The target is a Gcp-like domain-containing protein from Candidatus Gottesmanbacteria.

Target sequence: MNCKLYFDSSDSFNIIVRLYKQDKLLVEKTKLQKFTSQALLPLINQVCQTAKIKITHISAVEFNTGPGSYTGLKVGAAIANTLGWFLKIPVNGKINIPIEPVYQ

Starting nanobody, numbered sequentially along its chain: QVQLVETGGGLVQPGGSLKLSCAASGSTISFFASGWYRQAPGKQRELVATMINGDPLNSEDSVKGRFTISRDNAKNTVYLQMNSLKPEDTAVYYCNAVLEEDPGEEYWGQGTQVTVSS

Modelled complex:
Amino acid sequence: MNCKLYFDSSDSFNIIVRLYKQDKLLVEKTKLQKFTSQALLPLINQVCQTAKIKITHISAVEFNTGPGSYTGLKVGAAIANTLGWFLKIPVNGKINIPIEPVYQ
Amino acid sequence: QVQLVETGGGLVQPGGSLKLSCAASGSTISFFASGWYRQAPGKQRELVATMINGDPLNSEDSVKGRFTISRDNAKNTVYLQMNSLKPEDTAVYYCNAVLEEDPGEEYWGQGTQVTVSS
Repeated sequence: MNCKLYFDSSDSFNIIVRLYKQDKLLVEKTKLQKFTSQALLPLINQVCQTAKIKITHISAVEFNTGPGSYTGLKVGAAIANTLGWFLKIPVNGKINIPIEPVYQ
Repeated sequence: QVQLVETGGGLVQPGGSLKLSCAASGSTISFFASGWYRQAPGKQRELVATMINGDPLNSEDSVKGRFTISRDNAKNTVYLQMNSLKPEDTAVYYCNAVLEEDPGEEYWGQGTQVTVSS
């Protein structure tokens, strides 16, 4: 099953999360607020809930690696790499390799 | 500083059951990801069970549906229910976690010994 999670937390004031199924955009949510370390995961959960897809059924993660906001990129990379590690799925096309963001 | 402490290990006969606990210290703890690993003497540490966002994932190859991960958020605790235990399940069992409050850090416990023997 092709179920891809995409997110972009590289901008300090704009978080974008998308869920694709079989390469078709299923759900997109954005949040326009100052980024905090606890902002990204709730939006990911809302996207999954709206799509009626459990986060454990995601088959790939892609995220914007920058350049951009240090805090947003650090948190984004941590969440993406955690999903890749625990679900054993590719992150930005790579399996079992942590993806390093490009800061400012 | 968050610390994870495993309890519930011990000696059990083949076919028996144990429930391991992994308690997180701290005032506000929300688990994003958690897992149980084990390491037998002379072997590499292996994944036993994982949970992400409250949804469990079990390794079919390692434990063949005999182990179940769960959590109690009110107690900051993750559990491993182990049923139909076999001598090959003898190992030190470790929990790990990634917290919603600090997703950049992976925490590990010190381990608890499980021995399955007649």

All structures and outcomes described here were predicted, and none came from a binding measurement.

## Trial 1: F32Y

Binder Phe32, in CDR1, lay against the target's helical residues Leu41, Ile79, Thr82 and Leu83. F32Y was expected to hurt, so the starting design remained the template. The variant could not be placed reliably on the target. Tyrosine adds only a hydroxyl, which may have been awkward to accommodate in this largely nonpolar patch.

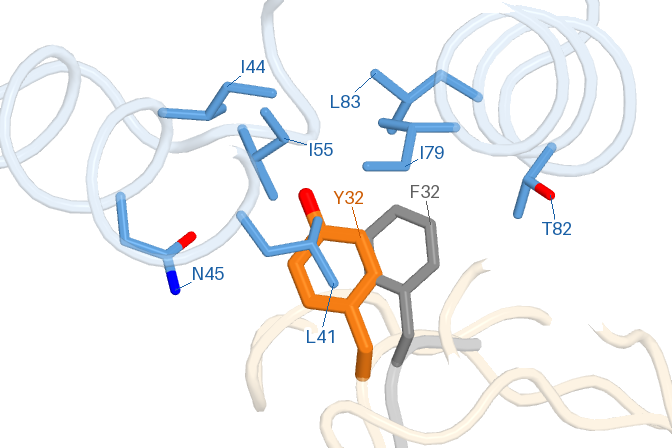
F32Y near target Leu41, Ile79, Thr82 and Leu83, with the old side chain gray, the new one orange and target residues blue. These views use one predicted model apiece and draw its polar contacts as dashes; the discussion ignores those that don't recur across predictions.

## Trial 2: T50D

In CDR2, binder Thr50 rested on target Phe86. With T50D the design was far less likely to bind, by the model, and the edit was dropped. No dependable pose emerged. Aspartate lacks threonine's methyl group and probably put a poorly solvated charge against the aromatic ring.

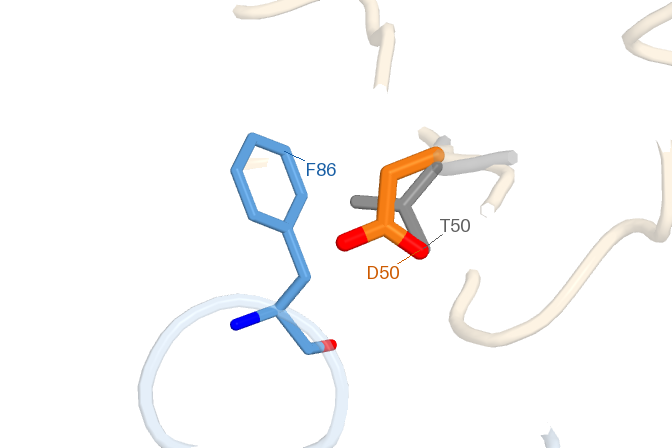
T50D beside target Phe86, with the variant laid onto the template's pose.

## Trial 3: V98S

This edit replaced binder Val98, a CDR3 residue touching target Thr82. It was expected to hurt and was not kept. The variant's position on the target was uncertain, but the smaller, polar serine presumably gave up valine's nonpolar contact.

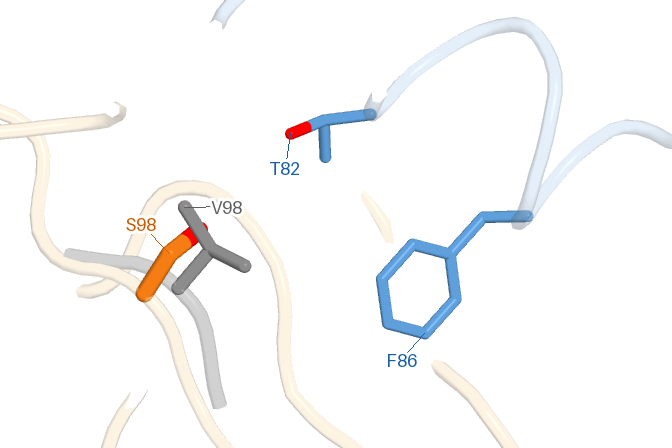
V98S with target Thr82 and Phe86.

## Trial 4: P103L

Further along CDR3, binder Pro103 contacted target Ile79. P103L made the design more likely to bind, by the model, and this variant became the template. Leu103 kept the Ile79 contact, while binder Ile52 reached target Ile55 and binder Asn96 reached target Phe86. Leucine may have covered the hydrophobic helix surface better, or removing proline's backbone constraint may have let the nanobody settle more closely.

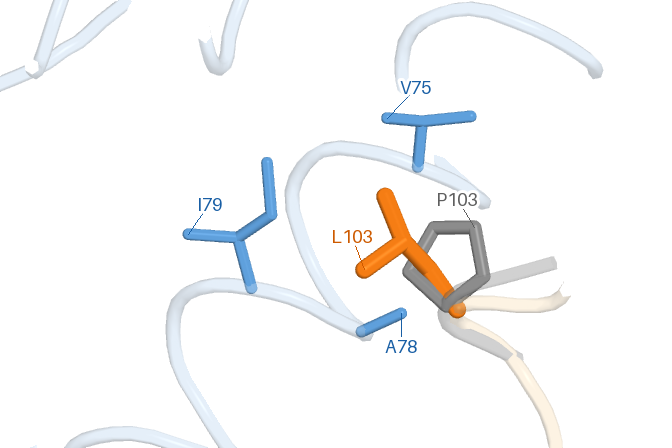
P103L facing target Val75, Ala78 and Ile79.

## Trial 5: L103F

The binder's new Leu103, lying on target Ile79, was exchanged for phenylalanine. The edit was expected to hurt, and leucine stayed. Phe103 touched target Leu41 as well as Ile79, but binder Val98 lost a contact with target Phe86. The rigid ring seemed to gain its extra reach at the expense of packing nearby.

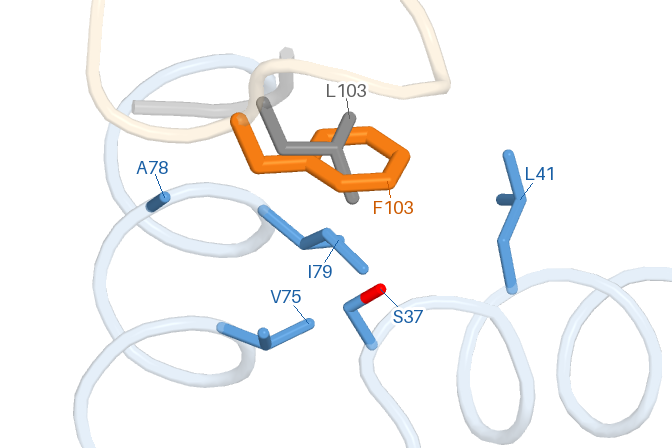
L103F among target Ser37, Leu41, Val75, Ala78 and Ile79.

## Trial 6: I52E

Binder Ile52, in CDR2, sat among target Ile55, Leu83, Phe86 and Leu87. By the model, I52E left the design much less likely to bind, and it was discarded. No credible complex was predicted. Burying a carboxylate among these hydrocarbon side chains would strip away its water without supplying a polar partner, a likely cause of the loss.

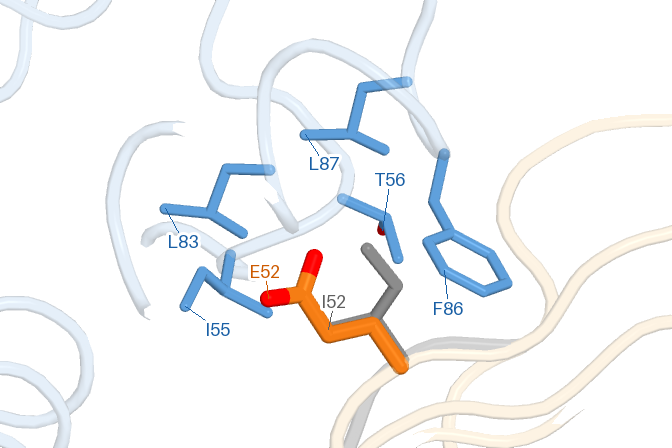
I52E, laid onto the template's pose, amid target Ile55, Thr56, Leu83, Phe86 and Leu87.

## Trial 7: I52M + L103Q

These edits changed binder Ile52, in the same hydrophobic cluster, and binder Leu103, on target Ile79. Together they were expected to hurt badly, so neither was carried forward. The variant had no trustworthy pose. Methionine is nonpolar but unbranched and flexible, and glutamine brings a polar amide to a greasy surface; either or both could have been responsible.

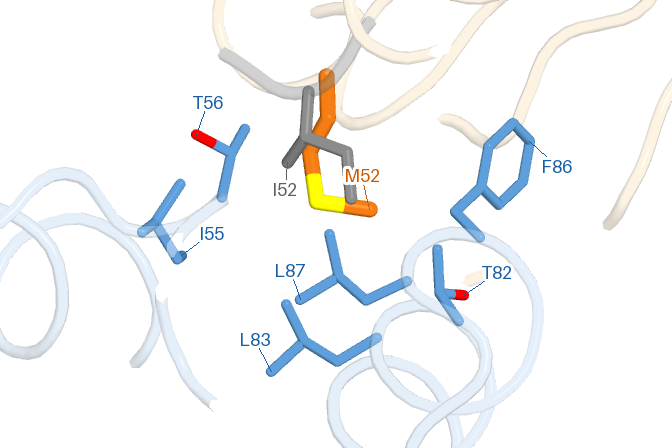
The I52M edit with target Ile55, Thr56, Thr82, Leu83, Phe86 and Leu87.

## Trial 8: F32N + S34K

In CDR1, binder Phe32 covered the patch around target Ile79 and Leu83, whereas binder Ser34 only grazed target Phe86. The double variant was far less likely to bind, by the model, and the template stood. Its placement was unresolved. Asparagine removed a large nonpolar surface and lysine added bulk and charge near Phe86, but their effects could not be separated.

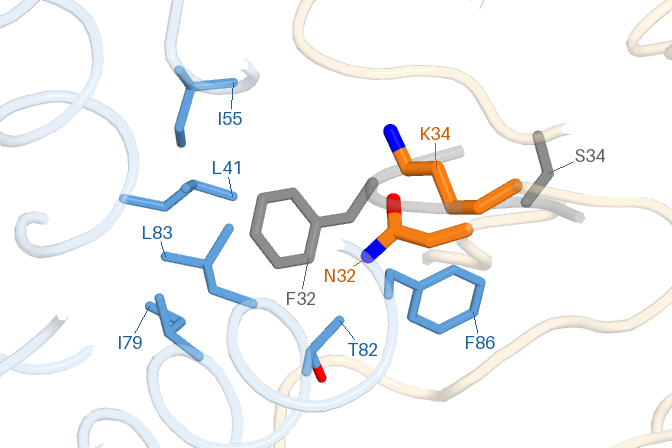
F32N + S34K, laid onto the template's pose, near target Leu41, Ile55, Ile79, Thr82, Leu83 and Phe86.

## Trial 9: S34D

Binder Ser34, at the fringe of target Phe86, was next changed alone. S34D was expected to hurt and was set aside. Asp34 made equally scant contact with Phe86, and the binder's framework residue Tyr37 gained packing against target Trp85. These contacts did not explain the decline, although a charge near the aromatic ring may have been unfavorable.

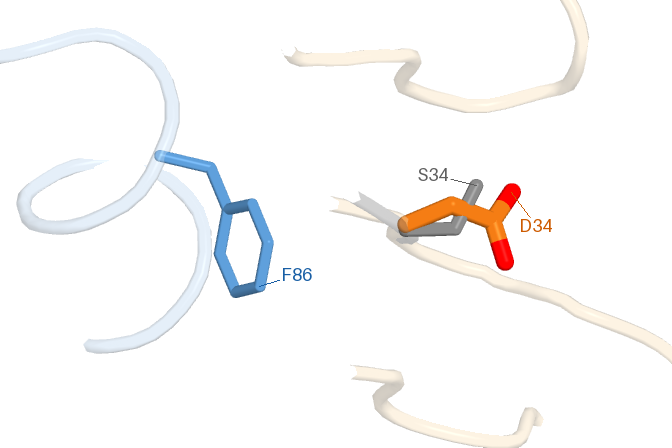
S34D next to target Phe86.

## Trial 10: F32E

Glutamate took the place of binder Phe32, whose ring met target Leu41, Ile79, Thr82 and Leu83. The model rated this variant much less likely to bind, so phenylalanine was retained. No reliable binding arrangement was found. The edit both removed the ring and introduced a charge, and each probably worked against it on this hydrophobic surface.

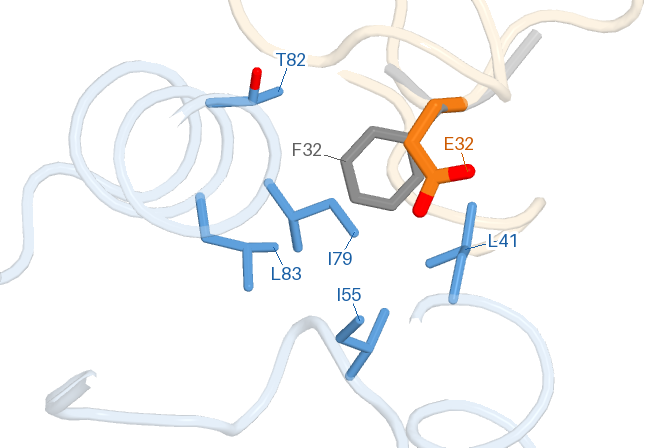
F32E, laid onto the template's pose, with target Leu41, Ile55, Ile79, Thr82 and Leu83.

## Trial 11: A33M

The neighboring binder residue, Ala33, touched target Phe86. Lengthening it to methionine was expected to hurt, and the template was unchanged. Met33 reached target Thr82 as well as Phe86, but binder Ile52, Asn96 and Val98 lost their contacts with target Ile55, Phe86 and Thr82, respectively. The longer side chain apparently acted as a wedge where alanine had allowed a close approach.

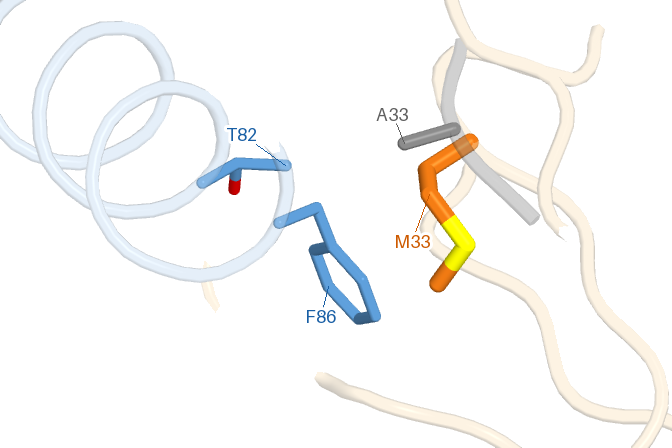
A33M against target Thr82 and Phe86.

## Trial 12: N53F

Binder Asn53, in CDR2, formed a hydrogen bond with target Asn45 and leaned on target Ile55. N53F was expected to help, and it was adopted into the template. Phe53 gave up the hydrogen bond but packed against target Leu41, Ile44, Asn45 and Ile55, and binder Leu103 now touched Leu41 too. Covering this mostly nonpolar surface was probably worth more than a hydrogen bond that water could also supply.

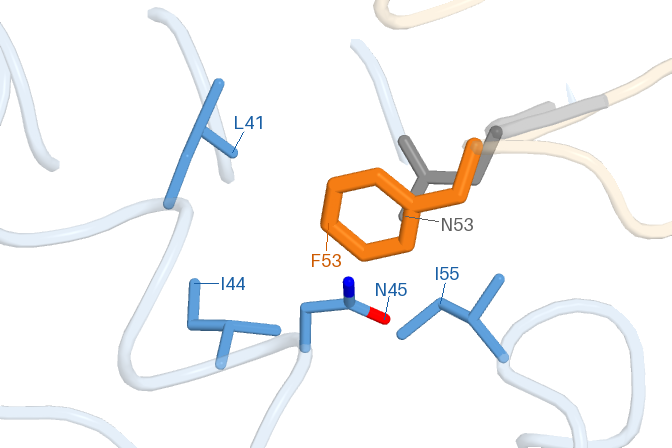
N53F with target Leu41, Ile44, Asn45 and Ile55.

## Trial 13: F32Y

The tyrosine edit was repeated on the current template, where binder Phe32 still met target Leu41, Ile79, Thr82 and Leu83. Once again the variant was less likely to bind, by the model, and was not kept. This time Tyr32 could be placed: it preserved those contacts and formed a hydrogen bond to the backbone of target Ile79, while binder Leu103 lost target Leu41. The new bond may not have repaid the cost of burying the hydroxyl and disturbing nearby packing.

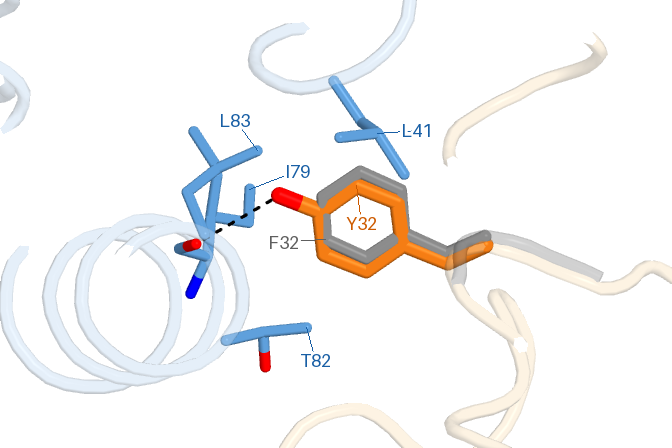
F32Y on the updated template, with target Leu41, Ile79, Thr82 and Leu83.

## Trial 14: F32V

Binder Phe32, spanning the same patch from target Leu41 to Leu83, was shortened to valine. This was expected to hurt severely, and the edit was dropped. The model settled on no clear pose. Since valine is also nonpolar, hydrophobicity alone seemed insufficient; the site probably needed the size and flat shape of the phenyl ring.

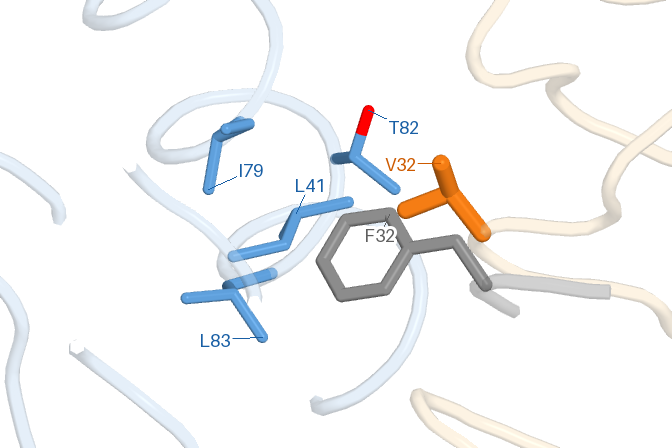
F32V facing target Leu41, Ile79, Thr82 and Leu83.

## Trial 15: E106Q

Binder Glu106, in CDR3, was hydrogen-bonded to target Trp85. E106Q was expected to make little difference, so the template stayed as it was. Gln106 kept a hydrogen bond and also packed against Trp85. An amide can accept a hydrogen bond much as a carboxylate does, which suggested that the charge was dispensable.

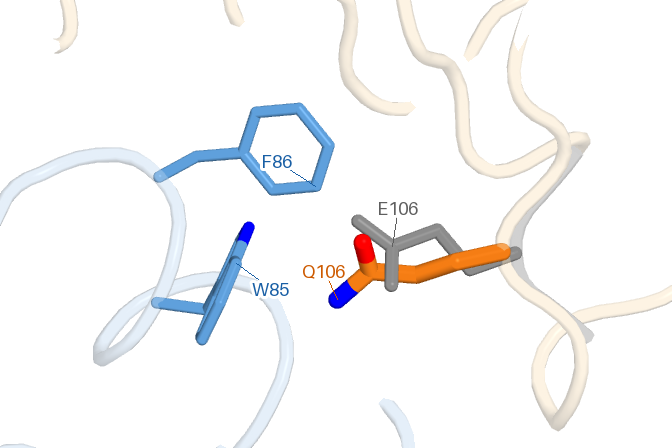
E106Q near target Trp85 and Phe86.

## Trial 16: G54D + E106Q

The same edit to binder Glu106, the partner of target Trp85, was combined with one at binder Gly54, a CDR2 residue without stable target contact. The pair made binding more likely, by the model, and both edits entered the template. Gln106 again bonded to and packed against Trp85. Asp54 made no lasting contact, but adjacent binder Asp55 gained packing on target Ile55. Because E106Q alone had been neutral, the gain pointed to G54D, by itself or in combination. It may have acted indirectly, by favoring a suitable CDR2 conformation.

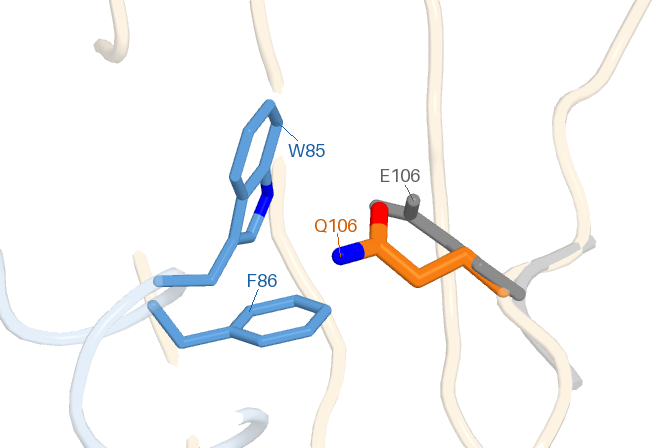
The E106Q edit of the pair, with target Trp85 and Phe86.

## Trial 17: G35P + L103V

Binder Gly35, in CDR1, just brushed target Phe86, and binder Leu103 lay on target Leu41 and Ile79. A large loss in the likelihood of binding was predicted for the two edits, and neither was kept. Pro35 packed on Phe86, and Val103 retained leucine's partners. Elsewhere, binder Leu47 shifted from target Lys88 to Phe86, binder Thr50 lost a hydrogen bond to the Phe86 backbone, and binder Ile52 lost target Thr56. Proline may have distorted its strand, though the shorter valine could also have contributed.

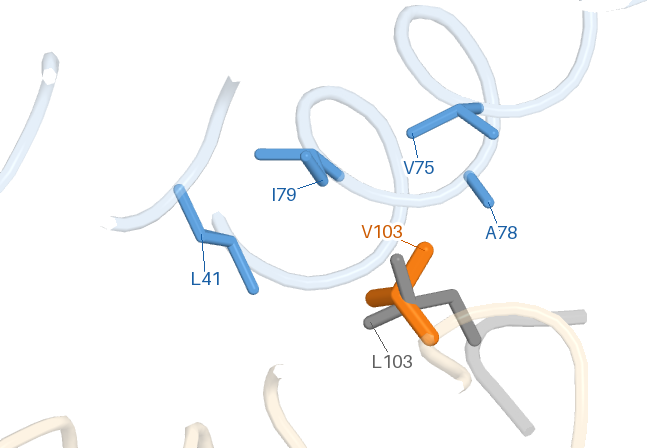
The L103V edit with target Leu41, Val75, Ala78 and Ile79.

## Trial 18: A33S + I52P

Binder Ala33 and Ile52 both contacted target Phe86, with Ile52 also touching target Ile55, Thr56, Leu83 and Leu87. Changing them together was expected to hurt greatly, and the template was retained. No convincing pose was obtained. Proline could have bent CDR2 and left the hydrophobic cluster unfilled, while serine added a hydroxyl beside an aromatic ring; the trial did not distinguish these effects.

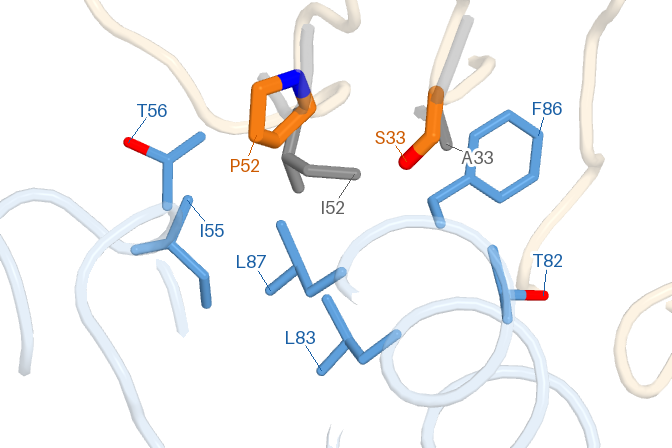
A33S + I52P, laid onto the template's pose, with target Ile55, Thr56, Thr82, Leu83, Phe86 and Leu87.

## Trial 19: F53H

Histidine replaced binder Phe53, which covered target Leu41, Ile44, Asn45 and Ile55. By the model, the variant was less likely to bind, and phenylalanine stayed. His53 touched only Asn45, with which it formed a hydrogen bond. Binder Asp55 lost a hydrogen bond to the backbone of target Ile55, and binder Leu103 lost target Leu41. As with asparagine, a polar bond here seemed a poor substitute for broad nonpolar packing.

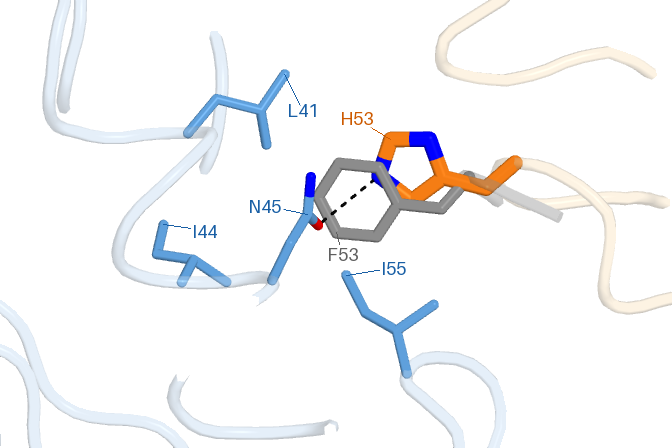
F53H with target Leu41, Ile44, Asn45 and Ile55.

## The resulting design

The best design came from trial 16 and carried N53F + G54D + P103L + E106Q. It had a confidently predicted interface and was far more likely to bind than the starting nanobody, by the model.

Final sequence: QVQLVETGGGLVQPGGSLKLSCAASGSTISFFASGWYRQAPGKQRELVATMIFDDPLNSEDSVKGRFTISRDNAKNTVYLQMNSLKPEDTAVYYCNAVLEEDLGEQYWGQGTQVTVSS

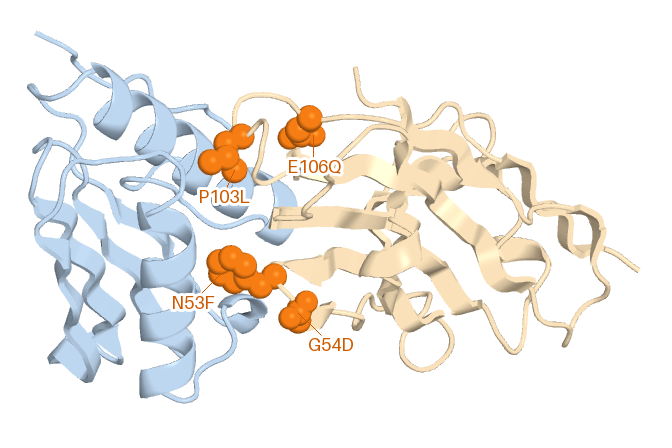
The whole final complex, with the target pale blue, the binder pale orange and side chains that differ from the start as orange spheres.

The predictions favored close hydrophobic coverage of the target's helices. Binder position 32 did best with phenylalanine, over target Leu41, Ile79, Thr82 and Leu83, and position 52 with isoleucine, among target Ile55, Leu83, Phe86 and Leu87. Phenylalanine at binder 53 and leucine at 103 extended this coverage around target Leu41. Near target Phe86 and Thr82, the model preferred the binder's compact Ala33, Thr50 and Val98. Binder Tyr37 and Gln106 supplied hydrogen bonds to target Trp85, with glutamate serving about equally at 106, and Asp54 appeared to help without steady contact.

The predictions argued against charge at binder positions 32, 34, 50 and 52, extra bulk at 33, a ring as large as phenylalanine at 103, and a smaller or hydroxylated side chain at 32. Prolines at 35 and 52 were suspect, although each was tested only with another edit. At positions 32 and 53, well-fitted nonpolar packing was favored over an added hydrogen bond.